A binder for SdhE, an FAD assembly factor from Gammaproteobacteria, faces a site of mixed chemistry. Leucine, valine, methionine and phenylalanine side chains form a greasy surface, with a glutamate and neighboring arginines close by. The problem is to cover the nonpolar part while leaving those charges either a partner or access to water.

The target sequence: MVDDIELNRLSWHSRRGMLELDVLLVPFVKEAYPNLDAEDQARFRKLLACEDQDMFGWFMRREEPADPDLRRMVTIILDRVQPK

The starting design, a helical minibinder of 93 residues: SVKRAILEEFKHENPFLAILILNALSAPDDPRKRERYIRSQARFMMRFPPRTVLSMIDRIERIIRREDVDERERRRMLRHLEHLRRIVIELAQ

The predicted pose of the binder on its target:
């Protein structure tokens, strides 16, 4: 469903230069993103358009995004790296 | 750097917990704000088993003590890490 060109572009965009974000986002693109449905893939692309400090605050649960799409995607990413 | 050394150490083990601990070390210096900040992060860490959290704190302490870093910054990081350890022990009871 996601071609290699798109996946490579997302991988480059996911490397934010902030190590805290890189360790969450880069593996997510490689390992989880291809298996998301189209709506969640769009939500992830929307998340990548956000500022690094906003994303970090959301991942650290210091703030919650107002946008339900961003809230859903933050939850999906965090569920993957926490105990089940 | 100490941050890089920590993240590299845990990137294939439990990188998110390492990030939470690093974030707690960045707490404000003010004692009241530090307490509130570290406690908030520690409550989030309790999604992991307490032994896992305490074990990683001990391993991060060893990294901080061994890395080439300014002594003032090392003392600050160790103070914040010890504050975190105390709160994690409290919450685990």
């Amino acid at each position: 469903m996601v071609d290699d060109i798109e996946l490579n572009r997302l991988s480059w965009h996911s490397r934010r230069g902030m190590l805290e974000l890189d360790v969450l986002l880069v593996p997510f693109v490689k390992e989880a993103y291809p298996n998301l449905d189209a709506e969640d893939q769009a939500r992830f692309r929307k998340l990548l358009a956000c500022e690094d400090q906003d994303m970090f605050g959301w991942f650290m649960r210091r703030e919650e995004p107002a946008d339900p799409d961003l809230r859903r995607m933050v939850t999906i990413i965090l569920d993957r790296v926490q105990p089940k | 750097s100490v941050k890089r050394a920590i993240l590299e150490e845990f990137k294939h083990e439990n990188p998110f917990l390492a990030i939470l601990i690093l974030n707690a070390l960045s707490a404000p210096d003010d004692p009241r704000k530090r307490e509130r900040y570290i406690r908030s992060q520690a409550r989030f860490m309790m999604r992991f088993p307490p032994r896992t959290v305490l074990s990683m704190i001990d391993r991060i302490e060893r990294i901080i003590r061994r890395e080439d870093v300014d002594e003032r910054e090392r003392r600050r990081m160790l103070r914040h890490l010890e504050h975190l350890r105390r709160i994690v022990i409290e919450l685990a009871q």

Every structure and change in binding here comes from a model's prediction of the interface, with nothing measured. Each mutant is built on the best design so far, called the template, and compared with it.

What happens with I19R and F48S? Binder Ile19, on helix 2, lies against the target's Glu20, Val23 and Met60, while the binder's loop residue Phe48 rests on target Gln82 and Pro83. The pair is predicted to destabilize the complex. No reliable bound arrangement emerges, so the new contacts are unknown, but losing two nonpolar side chains is a plausible cost.

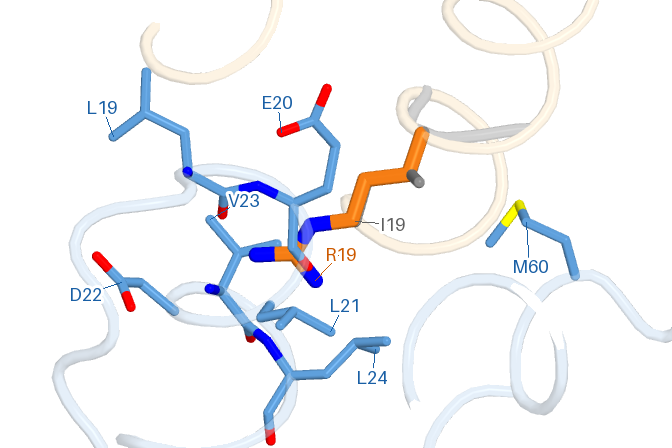
I19R laid onto the template's pose near target Glu20, Val23 and Met60, with the old side chain gray, the new one orange and target residues blue. Only one of the repeated predictions is pictured each time, with dashes for its possible hydrogen bonds; a bond that most other predictions lack is treated as absent in the text.

How about L7Y with Q41W? Leu7 on binder helix 1 touches target Leu19, and Gln41 on helix 3 grazes target Met60 and Arg62. The prediction is a less stable complex, with the binder's placement uncertain. The larger rings may not fit.

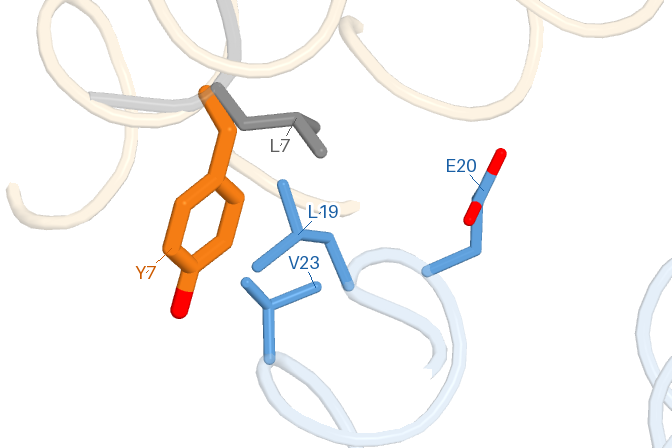
L7Y overlaid on the template's pose, beside target Leu19, Glu20 and Val23.

What do R4W and N23M do, given that binder Arg4 leans on target Leu19 and binder Asn23 on target Phe56 and Met60? They are predicted to destabilize the complex. There is no dependable pose to explain why, though greasier side chains evidently guarantee nothing, even beside nonpolar partners.

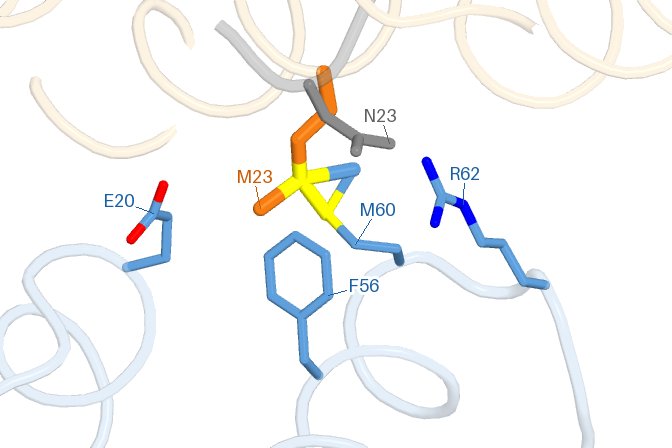
N23M with target Glu20, Phe56, Met60 and Arg62.

And I19Y with Y37D? Binder Ile19 sits against target Glu20, Val23 and Met60, while binder Tyr37 lies along target Arg62 and hydrogen bonds to it. Destabilization is predicted, and the binding geometry is unresolved. Tyrosine may be too bulky at 19, or the ring at 37 may be missed. The starting design remains the template.

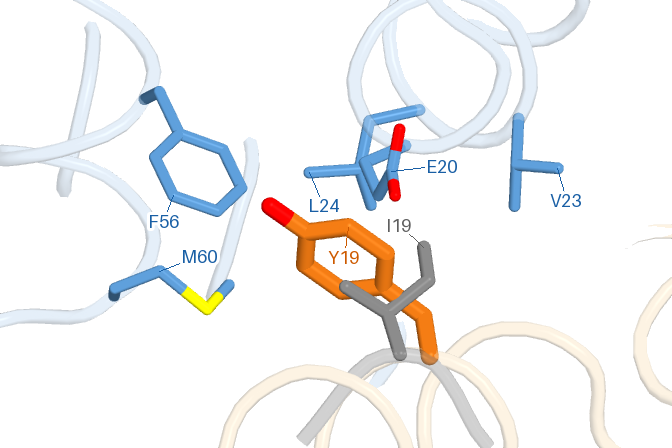
I19Y among target Glu20, Val23, Leu24, Phe56 and Met60.

What if Y37W enlarges the ring on target Arg62, while S40D replaces a helix 3 serine that has no consistent target contact? This mutant is predicted to stabilize the complex greatly, and it becomes the template. Trp37 stays against Arg62 without the tyrosine's hydrogen bond, and Asp40 just reaches the same arginine. Elsewhere, binder Leu7 and Ile19 pick up target Glu20 and Phe56, respectively, and binder Arg47 no longer sits near the like charge of target Arg61. A carboxylate near the arginines could help, as could the broader ring.

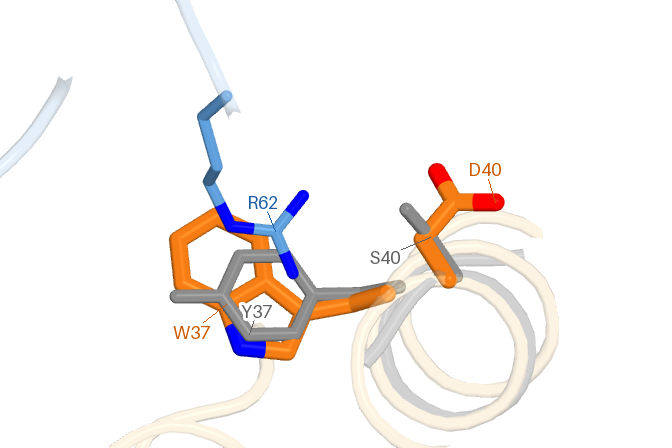
Y37W and S40D beside target Arg62.

How does helix 2 take P15Q and F16Y? Binder Pro15 touches target Val23, and binder Phe16 nestles among target Leu24, Met60, Leu78, Val81 and Gln82. Together they are predicted to stabilize the complex, and both are carried forward. Gln15 still meets Val23, while Tyr16 keeps the ring's contacts and adds a hydrogen bond to the backbone of target Phe59. That bond may outweigh some packing lost by binder Leu7 and Ile19.

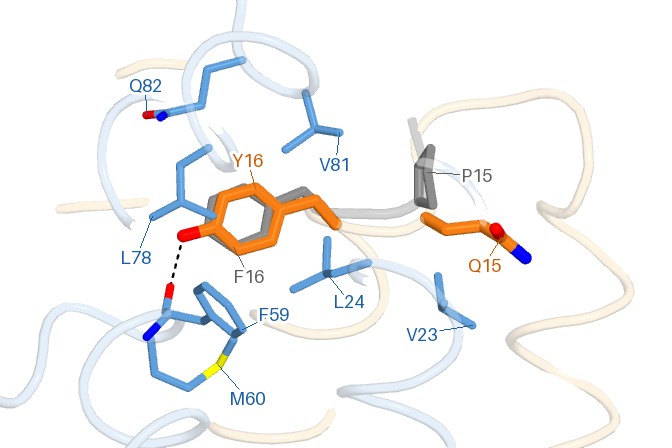
F16Y and P15Q with target Val23, Leu24, Phe59, Met60, Leu78, Val81 and Gln82.

What comes of K3T and R4W on helix 1? Both original residues touch target Leu19, and Lys3 also forms a salt bridge with target Glu20. Strong destabilization is predicted, with no trustworthy pose. Threonine cannot make that salt bridge, and the pair removes two positive charges, so lost attraction is a reasonable guess.

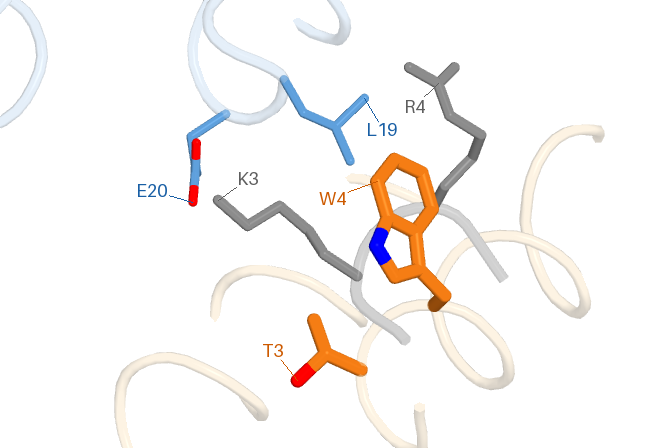
K3T and R4W near target Leu19 and Glu20.

What about R4I with F44D, where binder Arg4 meets target Leu19 and binder Phe44 lies on target Arg61? The modelled complex is sharply destabilized. Ile4 hardly reaches Leu19, although Asp44 still contacts Arg61. Binder Gln41 loses a hydrogen bond to the backbone of target Met60, and binder Arg47 comes near Arg61 again. Any attraction from the new acid seems too small to cover these costs.

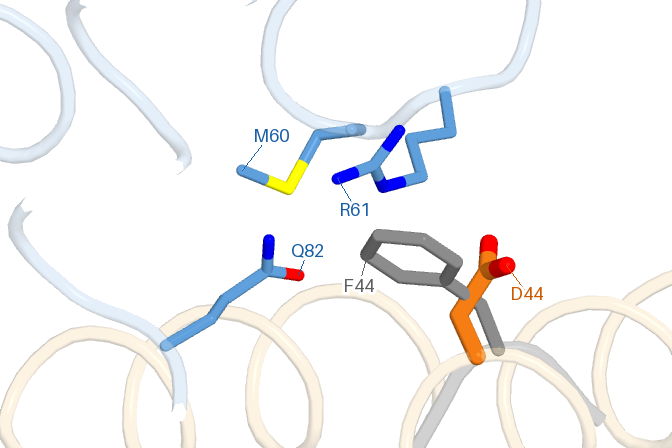
F44D with target Met60, Arg61 and Gln82.

How do Y16F and F44I fare? The first removes the hydroxyl bonded to target Phe59, and the second replaces the ring on target Arg61. They are predicted to destabilize the complex. Both new side chains keep their packing partners, but the backbone hydrogen bond is gone, making it the likelier cause.

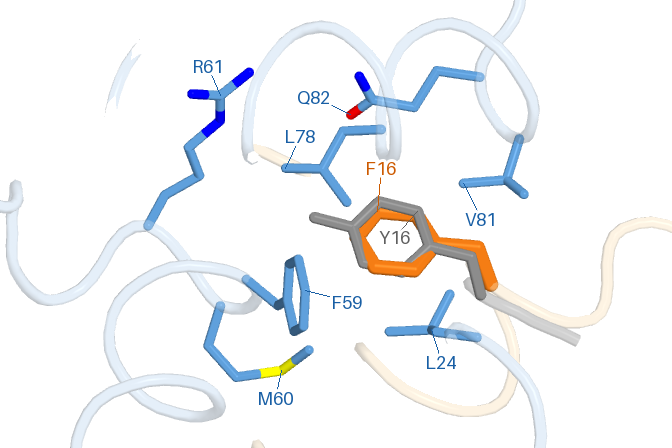
Y16F amid target Leu24, Phe59, Met60, Leu78, Val81 and Gln82.

What follows from F44V and F48W, which change the binder's ring on target Arg61 and its ring on target Gln82 and Pro83? The prediction is a more stable complex, so this is the new template. Val44 and Trp48 keep those partners, and binder Tyr16 now also presses against target Phe59. Binder Arg47 settles against Arg61 despite their like charges. The larger indole may cover the target's loop better, though neither mutation is tested alone.

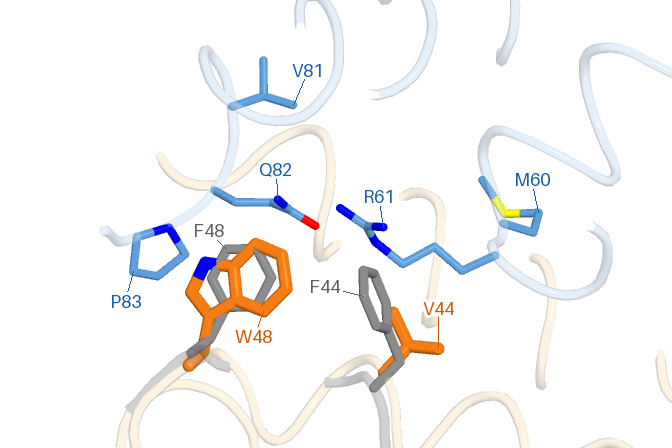
F48W and F44V with target Arg61, Gln82 and Pro83.

What is the effect of K3R with L20G? Binder Lys3 touches target Leu19 and pairs with Glu20, while binder Leu20 covers target Met60. A large loss of stability is predicted. Arg3 preserves the salt bridge but not the lysine's packing, and Gly20 scarcely meets Met60. Glycine probably leaves a gap and may also loosen helix 2.

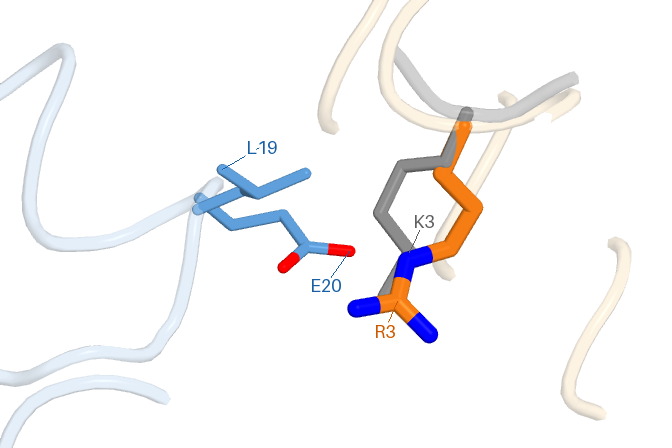
K3R beside target Leu19 and Glu20.

Where do Q15F and D40R lead, with binder Gln15 on target Val23 and binder Asp40 at the fringe of target Arg62? They are predicted to destabilize the complex. Yet contacts grow: Phe15 extends to target Leu24 and Val81, and Arg40 lies against Arg62 and hydrogen bonds to its backbone. Turning a negative charge positive beside that arginine likely costs more than these contacts return.

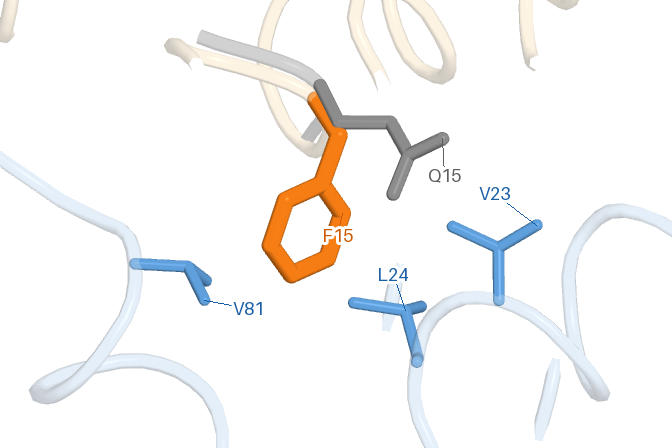
Q15F with target Val23, Leu24 and Val81.

How about Q15P and W37F, at the binder's contacts with target Val23 and Arg62? Predicted stability is essentially unchanged, and the template stays. Pro15 only brushes Val23, which binder Leu7 now touches, and Phe37 still rests on Arg62. A smaller ring seems adequate, and the tolerance for proline hints that Tyr16 mattered more than Gln15 earlier.

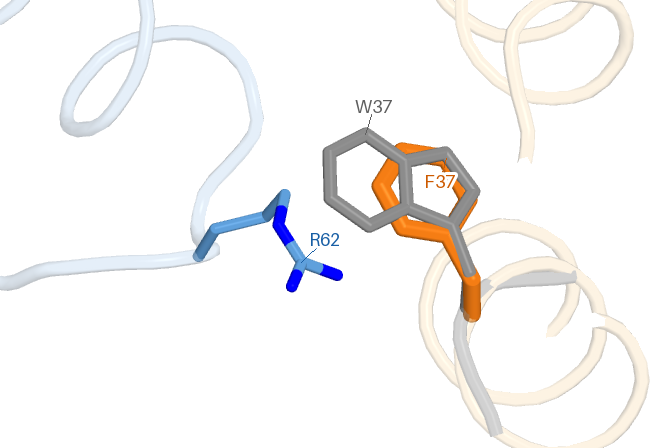
W37F next to target Arg62.

What happens when Y16W and L20F enlarge the binder's tyrosine bonded to target Phe59 and its leucine on target Met60? The complex is predicted to be much less stable. Trp16 occupies the same nonpolar patch without the backbone hydrogen bond, and Phe20 remains on Met60. Binder Arg4, Ile19 and Gln41 lose their packing with target Leu19, Leu24 and Arg62, respectively, suggesting that the added bulk shifts the interface.

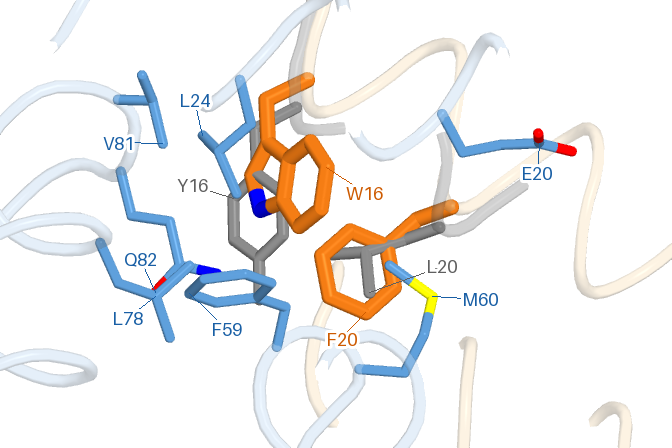
Y16W and L20F with target Leu24, Phe59, Met60, Leu78, Val81 and Gln82.

And L20V with R47K, where binder Leu20 touches target Met60 and binder Arg47 lies against target Arg61? This mutant leaves predicted stability about where it was and is not carried forward. Val20 holds on to Met60, while Lys47 leaves Arg61 and skims target Gln82 and Pro83. A smaller aliphatic residue appears acceptable at 20, although relief of charge repulsion could mask a cost.

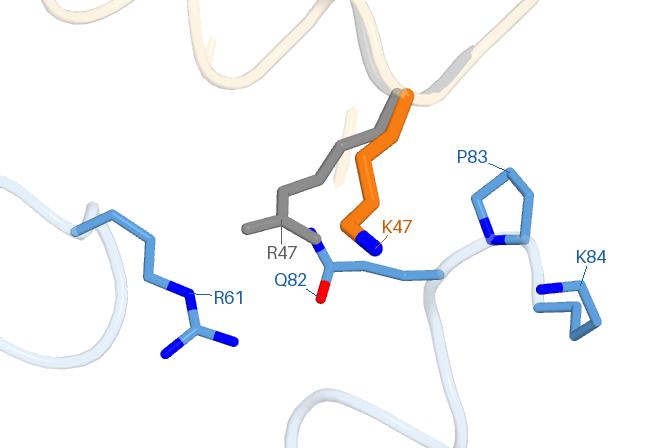
R47K near target Arg61, Gln82, Pro83 and Lys84.

What do W37Y and V69I change? Binder Trp37 lies on target Arg62, and Val69 is in a binder loop with no lasting target contact. The predicted effect is neutral, so the template holds. Tyr37 keeps the Arg62 contact, and Ile69 stays out of the interface. Since tyrosine serves about as well here, Asp40 may explain more of the earlier large gain than Trp37 does.

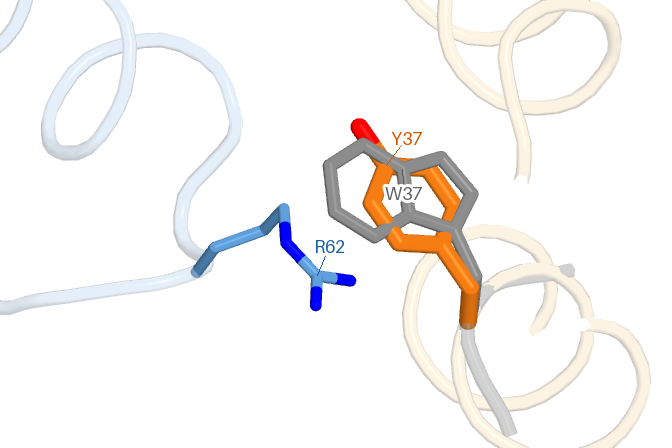
W37Y alongside target Arg62.

How do L7M and L20F turn out, replacing the binder leucines on target Leu19 and Met60? They are predicted to destabilize the complex severely. Met7 adds target Val23 and Phe20 keeps Met60, but binder Arg4, Tyr16 and Ile19 lose packing with target Leu19, Phe59 and Val23, respectively. Both mutants carrying Phe20 fare badly, which points to crowding there without isolating it.

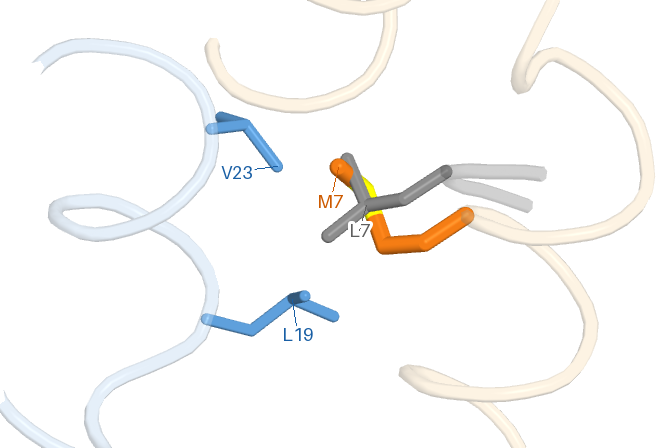
L7M with target Leu19 and Val23.

The best design overall carries P15Q, F16Y, Y37W, S40D, F44V and F48W. Its interface is modelled with confidence, and its complex is predicted to be far more stable than the starting one.

Its sequence: SVKRAILEEFKHENQYLAILILNALSAPDDPRKRERWIRDQARVMMRWPPRTVLSMIDRIERIIRREDVDERERRRMLRHLEHLRRIVIELAQ

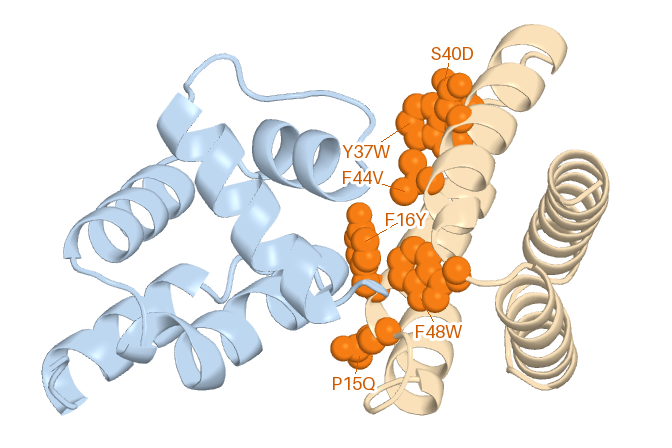
The whole final complex, with the target pale blue, the binder pale orange and side chains that differ from the start as orange spheres.

Because mutations come in pairs, the preferences of single positions are inferences. On helix 2, the predictions favor a close fit to the target's nonpolar patch: tyrosine at binder position 16, packing while it bonds to the backbone of target Phe59, with isoleucine at 19, leucine or valine at 20 and asparagine at 23 around target Met60. On helix 1, they favor keeping Lys3, Arg4 and Leu7 against target Leu19, with the lysine paired to target Glu20.

Facing the target's loops, the predictions favor an aromatic ring at binder position 37 and aspartate at 40 by Arg62, valine at 44 on Arg61, and tryptophan at 48 over Gln82 and Pro83. They argue against phenylalanine or tryptophan at 16, arginine or tyrosine at 19, glycine or phenylalanine at 20, a positive charge at 40, and stripping the positive charges from positions 3 and 4.